Side-chain choices for a minibinder against a Helicobacter NAD(P)H-binding protein

A tyrosine stands out at this site on the target, a Helicobacter NAD(P)H-binding protein: its backbone pairs with a binder strand, and it also touches a binder helix. The structures and binding effects described here are computed estimates, which experiments would have to confirm.

Target sequence, possibly a single domain: RVEVVEGNALDENALKKAMSDVNVVYGNLYGTDTPQMARVIIDSMQQVGLKRLVWITSFGVYNGQYQEIPESELRRIANYIAPHREEVKIIESSPLDYTIIRAQWFSNADEIDYKLTQKGEAFKNPSGRISRKSIADLIVKLCTTKDFGIGQSLGINKPLR

Starting 65-residue minibinder: GKEFDLSAPYRILVTEQGAVFFIKPEEVTEPLLAAQLIAIMDAKSAEELIKTFEEIGEEFERREN

That tyrosine is target Tyr26. The binder's first strand runs along target Glu3 to Gly7, and its second along target Asn23 to Asn28. Its first helix lies against the target helix around Ala136, while its second covers target Val2 and Val4.

1. With Asp5Ala and Leu33Arg in the binder, predicted affinity is lower than for the start. Ala5, in a loop, removes a negative charge beside target Glu3 and makes a backbone hydrogen bond to it. In the first helix, however, Arg33 gives up leucine's contact with target Val140, which binder Glu30 also loses. The lost packing probably outweighs any relief of repulsion.

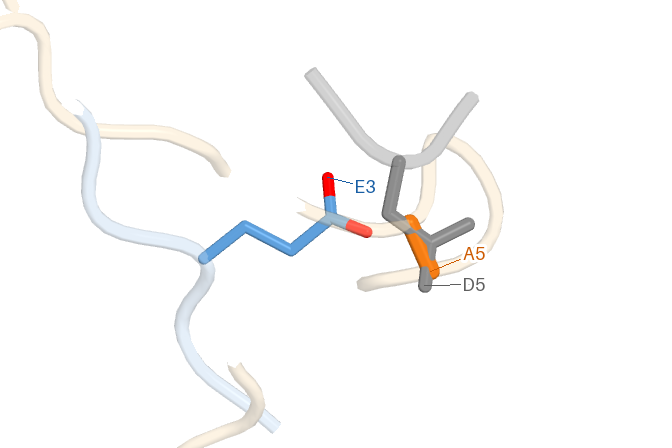
Asp5Ala beside target Glu3, with the old side chain gray, the new one orange and the target blue. Throughout, dashed lines are the polar contacts of just the one model drawn; some don't hold up in repeat predictions, and the text doesn't count them.

2. Phe21Leu with Pro25Arg is expected to enhance affinity over the start. On the second strand, Leu21 keeps phenylalanine's backbone pairing and packing with target Tyr26. In the following loop, Arg25 rests against target Asn23 and Val24 as proline did, and adds hydrogen bonds to Asn23 and the backbone of target Cys143. These bonds may explain the gain, though neither substitution is tested alone. Both enter the running best.

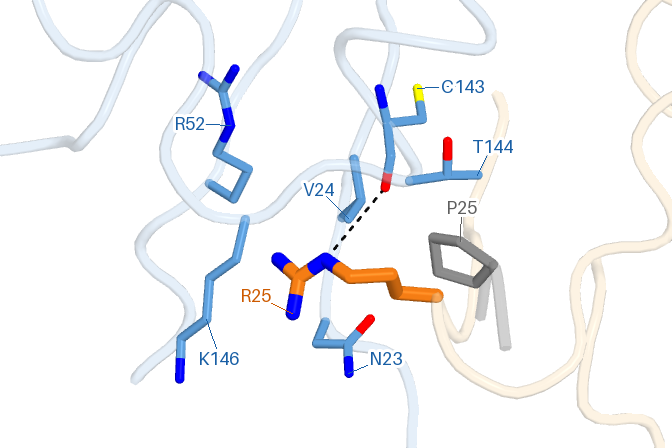
Pro25Arg with target Asn23, Val24, Arg52 and Cys143.

3. Lys2Glu and Ile23Thr leave predicted affinity about level, and neither is kept. Binder loop position 2 only grazes target Val5 with either charge. Thr23 preserves the second strand's hydrogen bonds to target Asn23 and Val24. Those bonds use the backbone, and threonine is beta-branched like isoleucine, which may explain the tolerance.

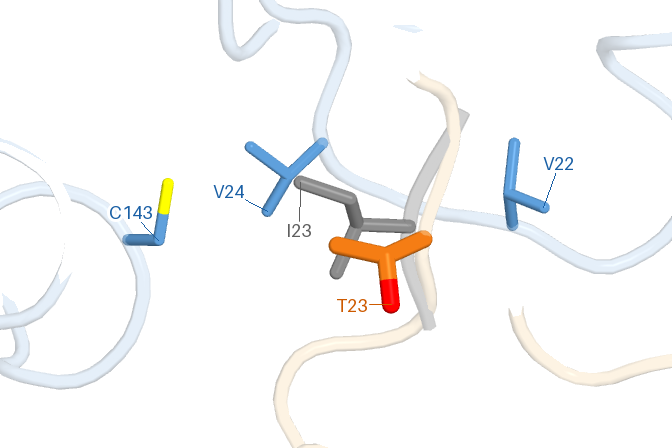
Ile23Thr near target Val22, Val24 and Cys143.

4. Ile38Trp plus Ile50Asn is predicted to diminish binding sharply. In the first helix, Trp38 still meets target Arg132 and Lys133 but loses isoleucine's contact with Ala136. In the second, Ile50 lay against target Val4 and Glu6, whereas Asn50 hardly reaches Val4. A poorly fitting ring, a polar group replacing nonpolar cover, or both could be responsible.

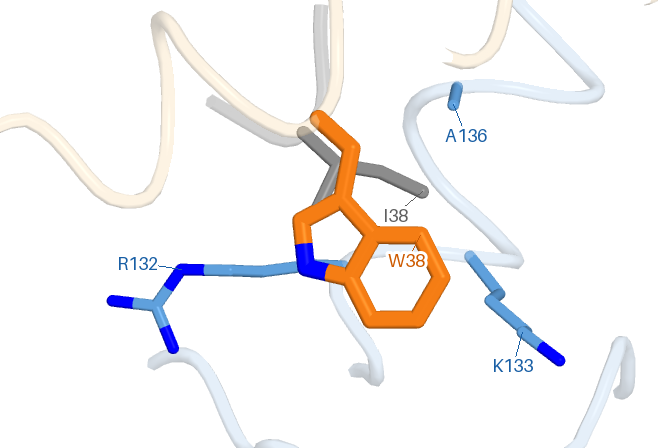
Ile38Trp against target Arg132, Lys133 and Ala136.

5. When Ala19Ile accompanies Arg25Glu, predicted affinity falls. Ile19 keeps the second strand's backbone bond to target Asn28 and adds packing there and on Tyr26. Glu25 touches target Thr144, but lacks arginine's packing on target Asn23 and Val24 and its bond to the Cys143 backbone. A carboxylate cannot donate a hydrogen bond to a carbonyl, a plausible cost. Binder Ile40 also loses contact with target Asn28, so bulk at position 19 may contribute.

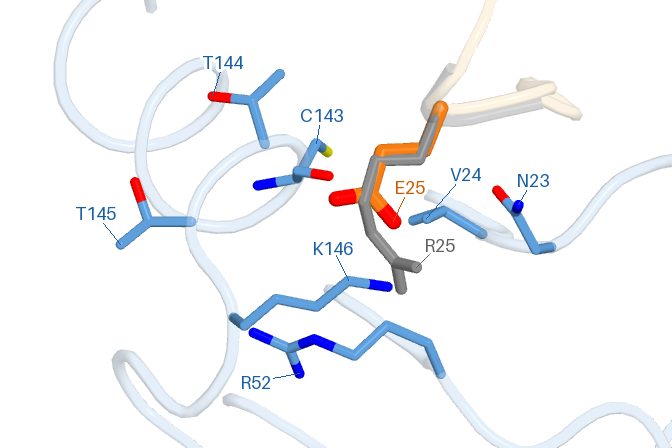
Arg25Glu among target Asn23, Val24, Cys143 and Thr144.

6. Leu21Phe and Glu26Tyr are expected to reduce affinity. Phe21 makes the same kinds of contact with target Tyr26 as leucine. The binder's new loop tyrosine loses glutamate's hydrogen bond to target Asn23 and only brushes Thr144 and Lys146, while binder Arg25 loses its bond to target Cys143. A less well anchored loop seems likely, although a cost from Phe21 cannot be excluded.

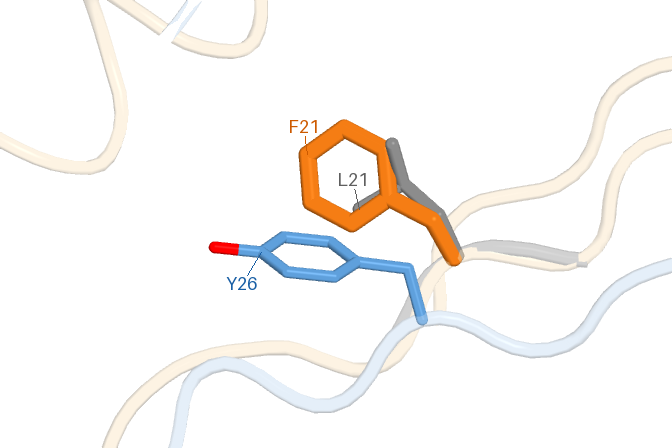
Leu21Phe next to target Tyr26.

7. For Glu27Pro with Leu37Gln, predicted affinity is far lower. This design has no reliable modelled binding arrangement, so only the old contacts offer clues. Binder Glu27 sat in a loop without a stable target partner, while Leu37, in the first helix, nestled against target Tyr26, Ala136 and Ile139. An amide may suit that nonpolar patch poorly, and proline could also distort the loop.

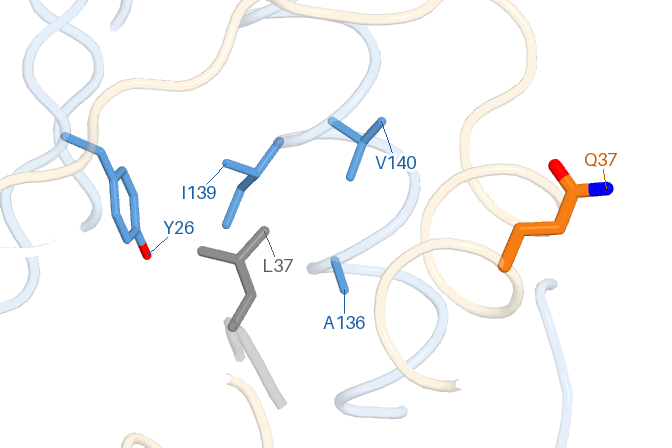
Leu37Gln laid onto the earlier design's pose, with target Tyr26, Ala136, Ile139 and Val140.

8. Combining Phe4His and Leu37Glu is predicted to diminish binding. Binder Phe4 reached from its loop to target Glu3, Val5 and Ala18, but histidine holds no lasting contact. Glu37 likewise abandons the whole patch that leucine covered, presumably because burying a charge there is costly. A new salt bridge from binder Arg11 to target Glu3 apparently cannot compensate.

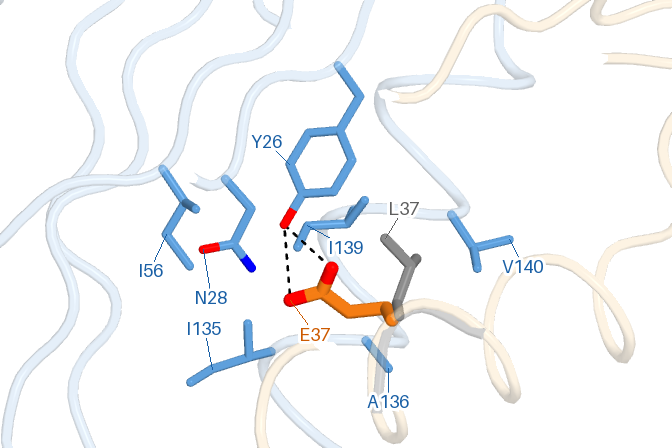
Leu37Glu with target Tyr26, Ile135, Ala136 and Ile139.

9. With Glu26Tyr and Met41Trp, predicted affinity falls steeply. Met41, in the first helix, fitted among target Phe106, Arg132, Ile135 and Ala136. Tryptophan keeps those partners, reaches target Ile139 and hydrogen-bonds to Asn28, yet binder Ile38 and Asp42 lose their packing on target Ala136 and Arg132, respectively. The large ring may gain contacts by displacing its neighbours. Binder position 26 again loses its bond to target Asn23, so the cost may be shared.

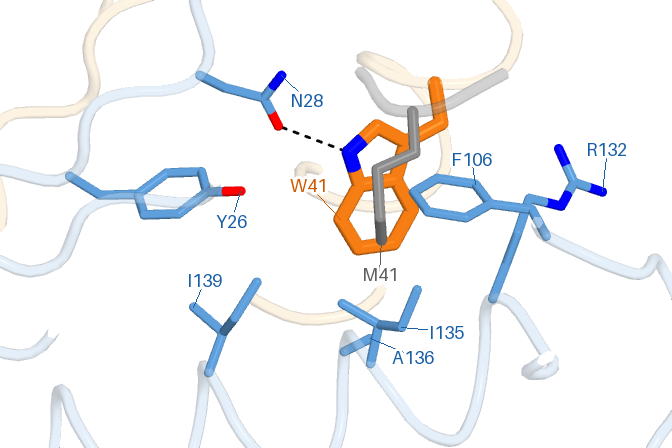
Met41Trp among target Asn28, Phe106, Arg132, Ile135, Ala136 and Ile139.

10. Arg11Ser together with Met41Asp is expected to reduce affinity greatly. On the first strand, Arg11 hydrogen-bonded to the backbone of target Ala18 and Ser20, and the much shorter serine loses both bonds. Asp41 bonds to target Asn28 and still touches Phe106 and Arg132, but no longer meets Ile135 or Ala136. Both the missing bonds and a charge in largely nonpolar surroundings are plausible causes.

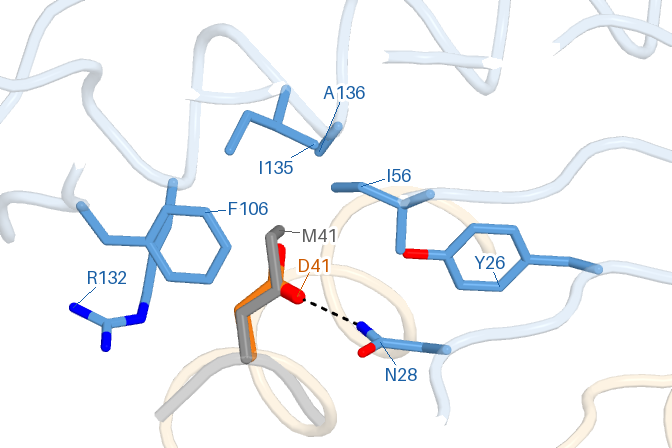
Met41Asp with target Asn28, Phe106, Arg132, Ile135 and Ala136.

11. The design carrying Tyr10His and Ala19His has lower predicted affinity. Both strand positions keep their backbone pairing, His10 with target Glu3 and His19 with target Asn28, and His10 still covers target Val2. These direct contacts do not explain the drop. The effect may be indirect, since binder Ile40 and Asp42 lose their packing on target Asn28 and Arg132, as in design 5.

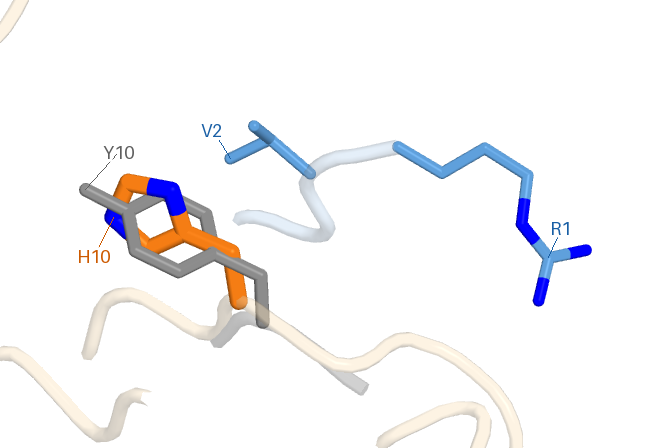
Tyr10His beside target Arg1 and Val2.

12. Val20Phe and Thr29Asp are predicted to boost binding. On the second strand, Val20 touched only target Leu29, whereas phenylalanine also reaches Ala9, Leu15, Gly27, Ile41 and Trp55, with binder Phe22 giving up its contact with target Leu15. Binder loop position 29 has no persistent target contact before or after. Better filling of a hydrophobic pocket is therefore the likelier explanation, though it is not isolated. Both substitutions carry forward.

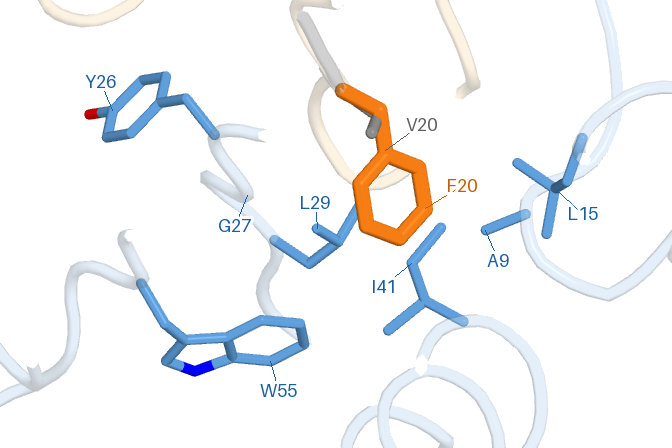
Val20Phe among target Ala9, Leu15, Gly27, Leu29, Ile41 and Trp55.

13. On adding Gln36Leu and Phe53Leu, predicted affinity rises. In the first helix, Leu36 settles against target Val2, which glutamine scarcely touched. In the second, Leu53 keeps phenylalanine's contact with target Val4 but releases Val2. The leucines thus divide this nonpolar strand surface between them, perhaps fitting it better than one ring did. Binder Leu6, Ala8 and Ile23 also gain contacts, while Ile12 loses one. This becomes the running best.

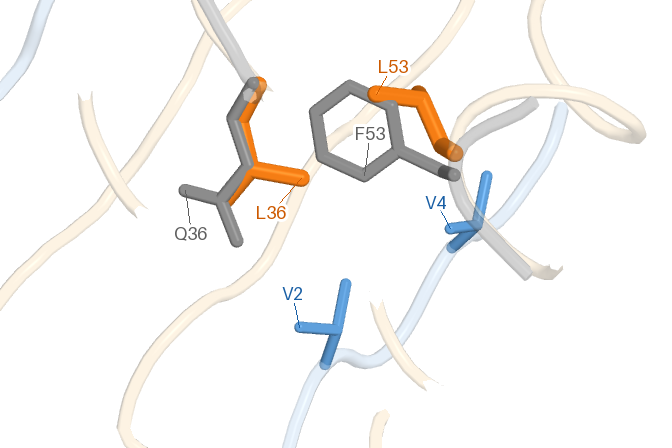
Phe53Leu and Gln36Leu with target Val2 and Val4.

14. Phe20Ile with Met41Leu makes little difference to predicted affinity, so the running best stands. Ile20 retains target Ala9, Leu29 and Ile41 but not Leu15, Gly27 or Trp55. Binder Leu41 keeps methionine's partners except target Ala136. Both sites seem to accept a medium-sized aliphatic side chain despite the lost contacts, although opposing effects could be cancelling.

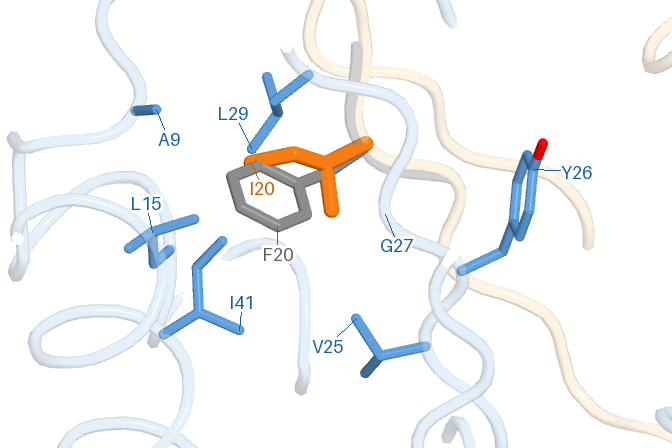
Phe20Ile with target Ala9, Leu15, Gly27, Leu29 and Ile41.

15. Ala19Arg and Leu37Lys are predicted to diminish binding severely. Arg19 keeps only alanine's backbone bond to target Asn28. Lys37 still touches target Ala136 and Ile139, probably through its hydrocarbon stem, but loses Tyr26, and binder Phe20 loses target Trp55. The result fits a patch that disfavors either charge, though crowding at binder position 19 may add to the penalty.

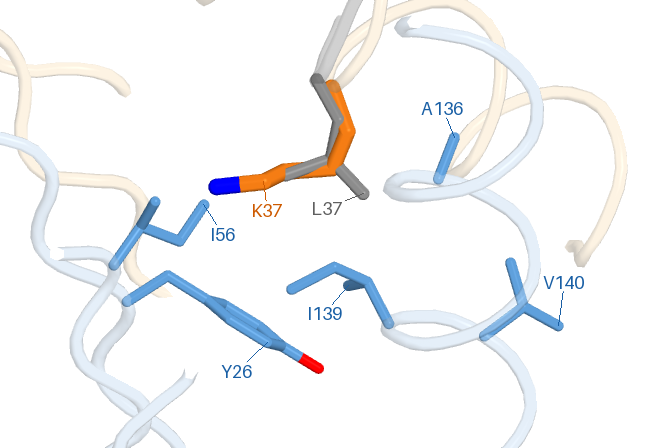
Leu37Lys near target Tyr26, Ala136 and Ile139.

16. With Leu13Ile and Leu21Met, predicted affinity is essentially unchanged, and neither is retained. On the first strand, Ile13 meets target Val5, Gly7 and Leu15 just as leucine did. Met21 preserves both backbone pairing and packing with target Tyr26. Similar nonpolar side chains appear able to do the same jobs here.

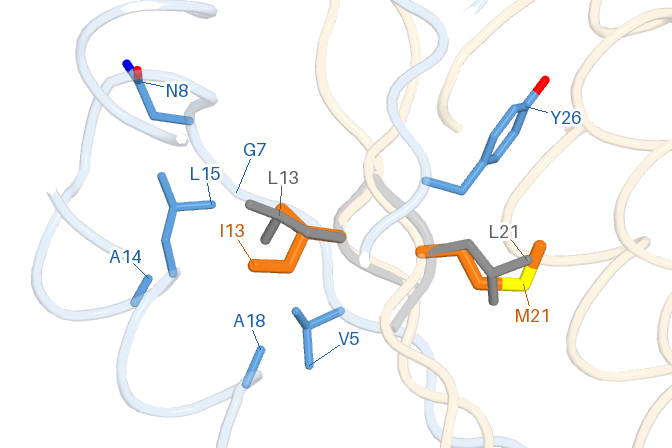
Leu13Ile and Leu21Met with target Val5, Gly7, Leu15 and Tyr26.

The best overall is design 13, with predicted affinity far higher than the start. It carries Val20Phe, Phe21Leu, Pro25Arg, Thr29Asp, Gln36Leu and Phe53Leu, and its interface is modelled with confidence.

Final sequence: GKEFDLSAPYRILVTEQGAFLFIKREEVDEPLLAALLIAIMDAKSAEELIKTLEEIGEEFERREN

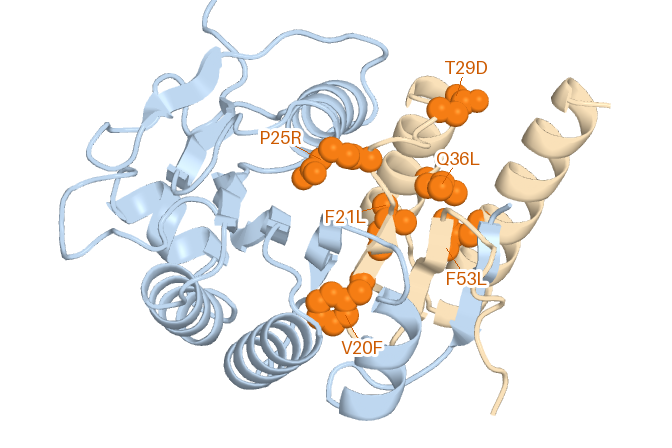
The final complex, with the target pale blue, the binder pale orange and side chains that differ from the start as orange spheres.

For this target, the predictions favor two binder strands paired with the target's backbone, supported by well-fitted hydrophobic side chains. Because substitutions come in pairs, each positional preference is an inference. On the strands, that means phenylalanine or isoleucine at binder position 20 for the pocket around target Leu29, leucine or methionine at 21 against target Tyr26, and a small alanine at 19. On the helices, it means leucine at 37 and methionine or leucine at 41 for the patch around target Ala136, flanked by binder Leu33 and Ile38. Binder Leu36, Ile50 and Leu53 cover target Val2 and Val4.

Around that core, the favored designs keep the packing of binder Phe4 and the hydrogen bonds of binder Arg11, Arg25 and Glu26. The predictions argue against polar or charged replacements at binder positions 33, 37 and 50, aspartate at 41, tryptophan at 38 or 41, and larger residues at 19, even where the new side chain adds contacts of its own.